Researcher: The target is a Panacea domain-containing protein from Eggerthellaceae: MRKRGLSRVDYAVVRLNVLDEIAKEKTLDTGMRAFDSDRMRETVVYLARHVRDLYRTKLNKVLFYLDFAAYRDSGEGFTGLRYAKAPFGPVPDRFELLVAGLVDDEALALREQGDGQVIVAGRAEDPTCFSASDLSLLDAVCSFANGFASTSALSEFSHGERGWRETEVGGIISYGYAAHLLWAS

The starting design is a 70-residue minibinder: RESLDELMERLVREEFAGYDLESEEFWEFYRFMFSQFKGPLQKLYDRGNERGFRSLLRFFYQRFEAFLRQ

Co-folded model of the target and the binder:
């Protein structure tokens, strides 16, 4: 099978459609924060600079724990992302299309490593996006993620999450499950 | 006219013929990945944007295959 990515023009079309589909209002499914694409972008750039071996699967789990811990601790998520149940664990809704947009935007790049690709920062984050408390939580989730021996270990940890277990595949995981989050942060 | 869901399943059967297409795991992974792409695919399909549809479809194939290899 021949593999090809989207063209630059096709990325623009896809990006507009994805942003149009993402919820613009605060709901329990967004952690009571409206999706903020600029904040999500800078968050992922920060994570890519501080989390080792950031495969797509690892990024998925790191984002999930960041957003759910933020909601658990303050009643408001970090990015406003929704999370879907994937067979391998929680995944940001529309993840592949969001990442493709960030790569096209040059906020992220992909680097060959082992049998796959790791996500790396294309630049430093905008430091004005984050309060001191934001940075404290970002650093905590990076330390949490870096404490796992492998991406597989983190993914397996996430399979214990009640929200993932109790949601149908493809369904949106309610932030109400943040009360049961296994990462105590 | 064929629905997007019917078209995509037919196209995936052709593209991934080398996989175990009788596996329920294969189709669970497919349904998840398709759910992540369906909105934009549907808009391109409904508009008759054949070039955009094929481009997004190729990207879908890449990401689905990577997903299957996890």
């Amino acid at each position: 099978m021949r593999k090809r990515g989207l063209s630059r023009v096709d990325y623009a079309v896809v990006r507009l459609n994805v942003l149009d589909e993402i919820a613009k209002e605060k709901t329990l499914d967004t952690g009571m924060r409206a999706f903020d694409s600029d904040r999500m972008r800078e968050t992922v750039v920060y994570l890519a600079r501080h989390v080792r071996d950031l495969y797509r699967t690892k990024l998925n789990k790191v984002l999930f724990y960041l957003d759910f811990a933020a909601y658990r601790d303050s009643g408001e998520g970090f990015t406003g992302l929704r999370y879907a149940k994937a067979p391998f664990g929680p995944v940001p809704d529309r993840f592949e299309l969001l990442v493709a947009g960030l790569v096209d935007d040059e906020a992220l790049a992909l680097r060959e490593q082992g049998d796959g690709q790791v996500i790396v920062a294309g630049r430093a984050e905008d430091p004005t996006c984050f309060s001191a408390s934001d940075l404290s939580l970002l650093d905590a989730v990076c330390s949490f993620a870096n404490g796992f021996a492998s991406t597989s270990a983190l993914s397996e940890f996430s399979h214990g999450e009640r929200g993932w277990r109790e949601t149908e595949v493809g369904g949106i995981i309610s932030y109400g499950y943040a009360a049961h989050l296994l990462w105590a942060s | 006219r064929e629905s997007l869901d019917e078209l995509m399943e037919r196209l995936v059967r052709e593209e991934f013929a080398g996989y175990d297409l009788e596996s329920e795991e294969f189709w669970e992974f497919y349904r998840f990945m398709f759910s992540q792409f369906k909105g934009p695919l549907q808009k391109l399909y409904d508009r008759g944007n054949e070039r955009g549809f094929r481009s997004l479809l190729r990207f879908f194939y890449q990401r689905f295959e990577a997903f299957l290899r996890q």

Where does it sit?

Modeller: Its second and third helices cover the target's Ala84–Phe88 stretch, Asp93–Leu97, and residues around Asp10 and Val14. Every structure and outcome here reflects a model's prediction, not a laboratory measurement.

Researcher: In the binder's third helix, Arg63 salt-bridges target Glu96 beside target Arg56, while Glu65 has no steady contact. Suppose we have arginine 63 to isoleucine and glutamate 65 to aspartate. Is predicted binding poorer?

Modeller: Yes, far poorer. Ile63 still touches Glu96 but cannot pair with its charge. Asp65's new salt bridge to target Arg2 apparently fails to compensate.

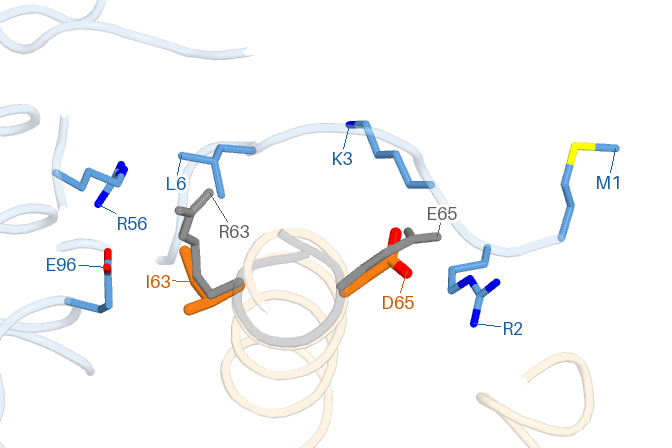
Arginine 63 to isoleucine and glutamate 65 to aspartate near target Arg2, Arg56 and Glu96, with old side chains gray, new ones orange and target residues blue. In every panel, a dashed line is a polar contact in that particular model; a bond that most other predictions lack is treated as absent in the text.

Researcher: Second-helix Phe32 lies against target Lys85, Ala86, Pro87 and Val91. What do phenylalanine 32 to serine and glutamate 65 to proline do to predicted affinity?

Modeller: They reduce it sharply, leaving no reliable placement. Serine cannot cover the ring's patch, and proline may disrupt the third helix. Either could be responsible.

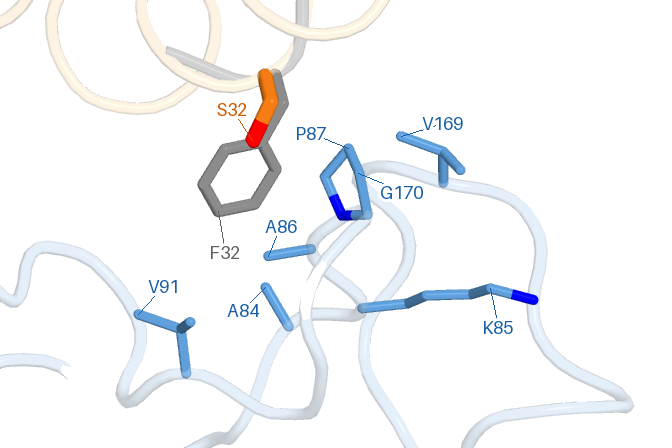
Phenylalanine 32 to serine, overlaid on the earlier pose, near target Ala84–Pro87.

Researcher: Second-helix Phe29 touches target Pro87 and Phe88; third-helix Ser55 hydrogen-bonds to target Asp10. Can phenylalanine 29 to histidine with serine 55 to alanine be regarded as beneficial?

Modeller: No, the pair is predicted to be inconsequential. Histidine keeps both contacts and alanine still touches Asp10, so the hydrogen bond seems dispensable.

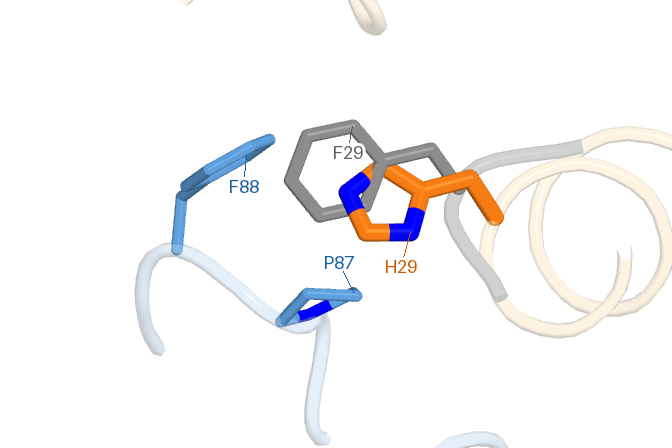
Phenylalanine 29 to histidine beside target Pro87 and Phe88.

Researcher: Third-helix Phe67 also rests on target Pro87 and Phe88. True or false: phenylalanine 29 to leucine with phenylalanine 67 to leucine boosts predicted affinity.

Modeller: False; it stays about level. Leu29 keeps Pro87, Leu67 keeps Phe88, and binder Phe32 now reaches Phe88 too, perhaps offsetting the smaller side chains.

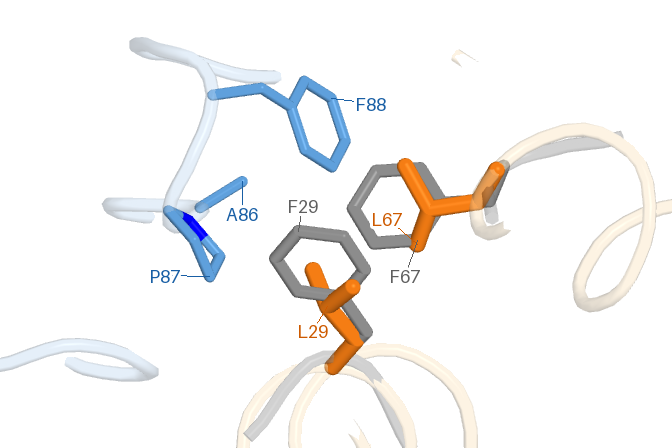
Phenylalanines 29 and 67 to leucine around target Pro87 and Phe88.

Researcher: Second-helix Glu28 contacts target Pro87 and Val169; third-helix Gly52 grazes target Asp10. Suppose we have glutamate 28 to proline and glycine 52 to tyrosine. Is the binder poorer?

Modeller: Yes, much poorer in the prediction, with no dependable docking. Proline could distort its helix, or tyrosine could crowd the target.

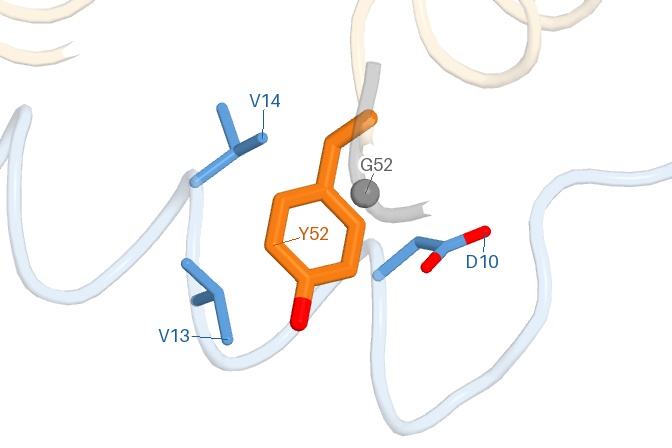
Glycine 52 to tyrosine near target Asp10, Val13 and Val14.

Researcher: Phe32 has its broad patch, while third-helix Arg58 lacks a steady partner. What do phenylalanine 32 to valine and arginine 58 to histidine do to modelled affinity?

Modeller: They reduce it greatly. His58 also lacks a partner, Val32 only brushes the patch, and binder Gln36 loses its hydrogen bonds to target Asp93 and the Arg94 backbone. Valine is probably too short.

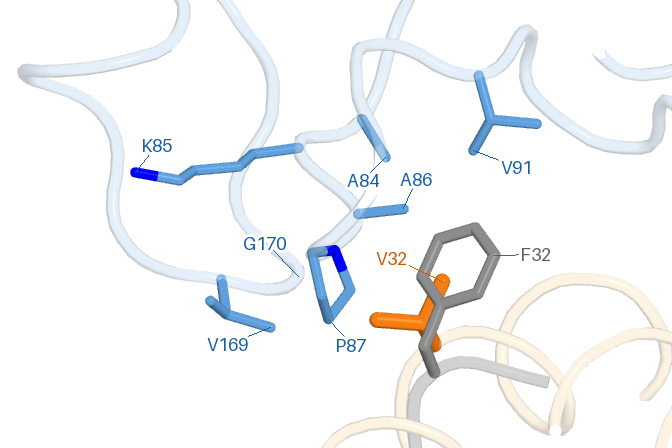
Phenylalanine 32 to valine near target Ala84–Pro87, Val169 and Gly170.

Researcher: Phe29 meets target Pro87 and Phe88, and third-helix Gln62 skims target Arg4. Is phenylalanine 29 to serine with glutamine 62 to glutamate beneficial?

Modeller: No, predicted binding is about the same. Ser29 hardly reaches Pro87, and Glu62 skims target Arg2. Binder Phe32, Pro40 and Lys43 gain contacts, which may compensate. Position 29 looks permissive.

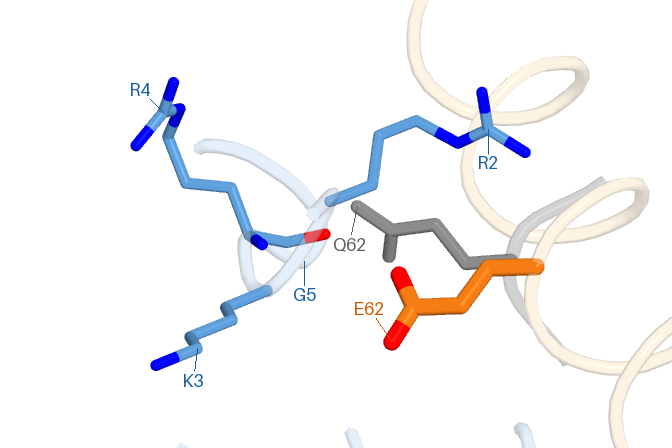
Glutamine 62 to glutamate beside target Arg2–Gly5.

Researcher: Arg63 pairs with target Glu96, and the binder's terminal Gln70 touches target Phe88. True or false: arginine 63 to glutamate with glutamine 70 to glutamate boosts predicted affinity.

Modeller: False; it falls steeply, and the placement becomes uncertain. Reversing the charge at 63 might suit target Arg56, but likely repels Glu96. The share of Glu70 is unknown.

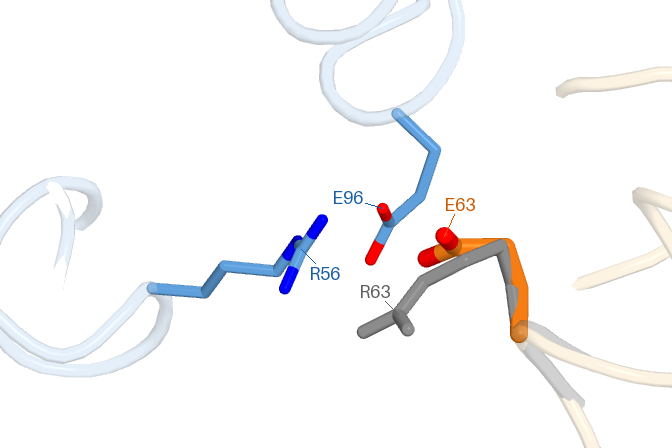
Arginine 63 to glutamate, overlaid on the earlier pose, near target Arg56 and Glu96.

Researcher: Gln62 and Glu65 have little or no target contact. Suppose we have glutamine 62 to phenylalanine and glutamate 65 to isoleucine. Is this candidate poorer?

Modeller: Yes, it is predicted to be far poorer, without a trustworthy pose. The old contacts don't explain that. The starting design remains the current lead.

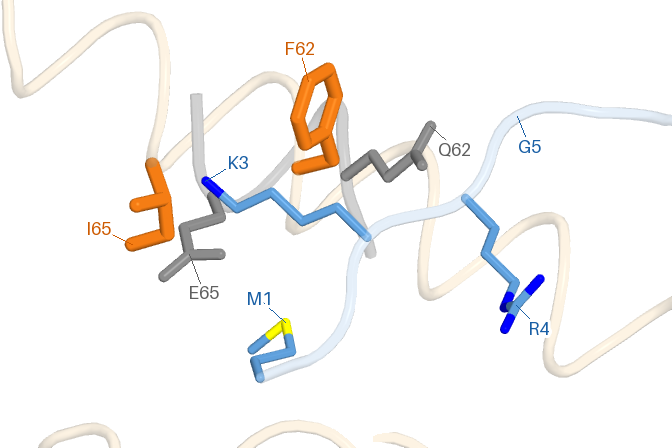
Glutamine 62 to phenylalanine and glutamate 65 to isoleucine, overlaid on the earlier pose, near target Met1, Lys3 and Arg4.

Researcher: First-helix Glu15 has no steady contact, and Phe67 meets target Pro87 and Phe88. What do glutamate 15 to lysine and phenylalanine 67 to valine do to predicted affinity?

Modeller: They raise it, and both carry forward into the current lead. Val67 keeps Phe88, binder Phe32 adds target Ala84 and Phe88, and binder Leu44 reaches target Val13. Valine may let the helices settle differently, though Lys15 could matter without touching the target.

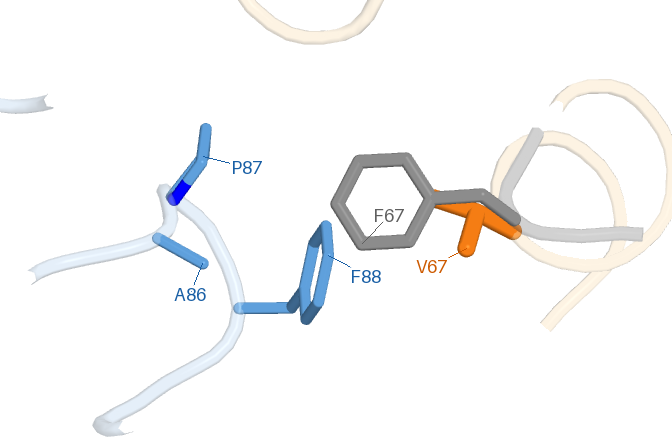
Phenylalanine 67 to valine beside target Ala86, Pro87 and Phe88.

Researcher: Arg58 now grazes target Gly5, and Val67 touches target Phe88. Can arginine 58 to aspartate with valine 67 to leucine be regarded as beneficial?

Modeller: No, it is predicted to be detrimental. Asp58 has no steady contact. Leu67 keeps Phe88, but binder Phe29 loses it, and Phe32 loses target Ala84. Leucine may fit less snugly, though it was tolerated earlier and aspartate could be the cause.

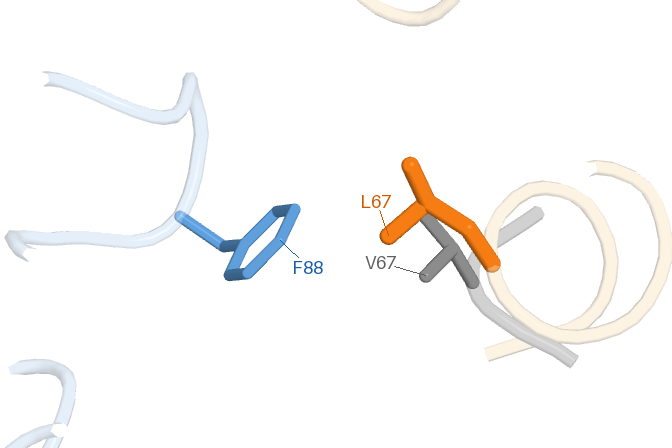
Valine 67 to leucine against target Phe88.

Researcher: Phe32 now spans target Ala84–Phe88 and Val91; Gly52 has no steady contact. True or false: phenylalanine 32 to methionine with glycine 52 to alanine boosts modelled affinity.

Modeller: False; it drops a long way. Ala52 finds no partner, Met32 keeps only Ala86, and binder Gln36 loses its bond to target Asp93. As with serine and valine, the missing flat ring is the likely problem.

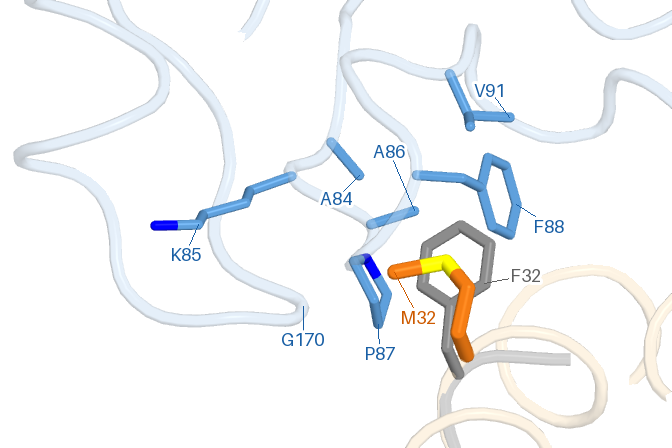
Phenylalanine 32 to methionine near target Ala84–Phe88 and Val91.

Researcher: Second-helix Phe37 lies on target Glu96 and Leu97, and Gln62 skims target Arg4. Suppose we have phenylalanine 37 to tyrosine and glutamine 62 to leucine. Is predicted binding poorer?

Modeller: Yes, much poorer, with no reliable arrangement. The added hydroxyl may be awkward to bury, or leucine may be unsuitable at 62, where phenylalanine also accompanied a large loss.

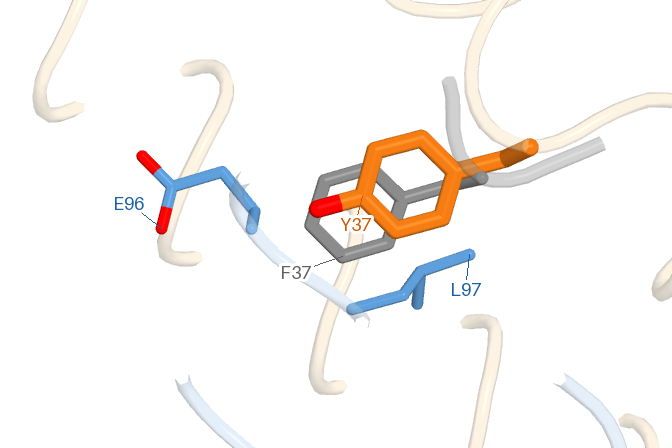
Phenylalanine 37 to tyrosine beside target Glu96 and Leu97.

Researcher: Gln62 still skims target Arg4, and Arg63 still bridges to target Glu96. What do glutamine 62 to aspartate and arginine 63 to methionine do to expected affinity?

Modeller: They reduce it heavily, and no convincing pose emerges. Methionine offers length without charge. Since an acid at 62 was tolerated earlier, the lost arginine is the likelier cause.

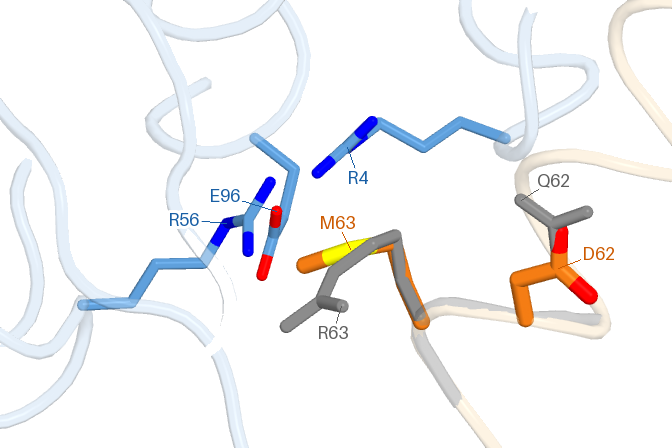
Glutamine 62 to aspartate and arginine 63 to methionine, overlaid on the earlier pose, near target Arg4, Arg56 and Glu96.

Researcher: Glu28 contacts target Pro87 and Val169, while third-helix Leu56 only brushes target Leu97. Is glutamate 28 to leucine with leucine 56 to phenylalanine beneficial?

Modeller: Yes, it is predicted to be beneficial, and both are kept. The pose shifts, and Phe56 nestles against target Val9, Val14, Val18 and Leu97, apparently filling an underused hydrophobic pocket. Leu28 keeps both nonpolar partners, which plausibly suit it better than glutamate. Their separate contributions are unknown.

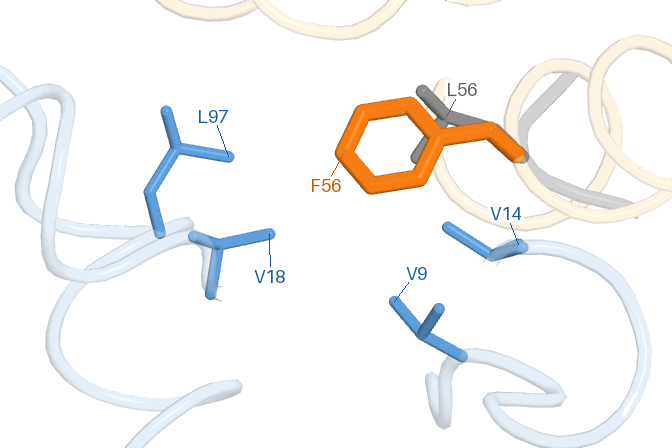
Leucine 56 to phenylalanine among target Val9, Val14, Val18 and Leu97.

Researcher: Which design is best overall?

Modeller: That candidate, with Lys15, Leu28, Phe56 and Val67. It has a confidently modelled interface and is predicted to bind better than the start: RESLDELMERLVREKFAGYDLESEEFWLFYRFMFSQFKGPLQKLYDRGNERGFRSFLRFFYQRFEAVLRQ

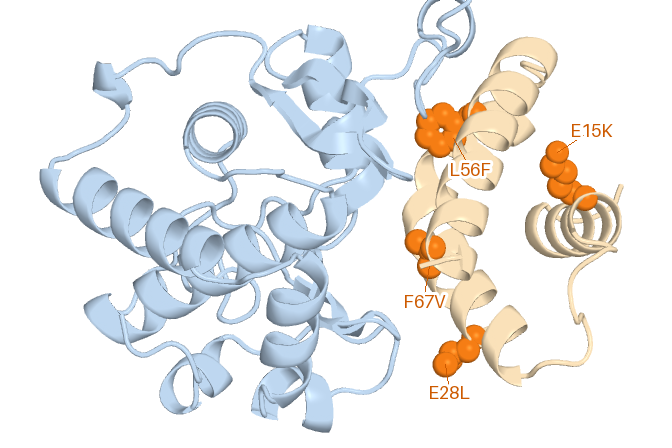
The final complex, with the target pale blue, the binder pale orange and side chains that differ from the start as orange spheres.

Researcher: What does this target want from a binder?

Modeller: The predictions favor phenylalanine at 32 over target Ala84–Phe88, arginine at 63 paired with target Glu96, and a large hydrophobe at 56 among the target's valines and Leu97. Gln36 supplies hydrogen bonds to target Asp93 and Arg94, while binder Phe37 and Phe59 pack near Glu96. Leucine at 28 and compact valine at 67 suit the surface around target Pro87 and Phe88, and positions 29 and 55 appear forgiving.

Because substitutions came in pairs, the warnings are inferences. The predictions argue against losing the ring at 32 or the positive charge at 63 and, less certainly, against prolines in the contacting helices, tyrosine at 37 or 52, and hydrophobic residues at 62.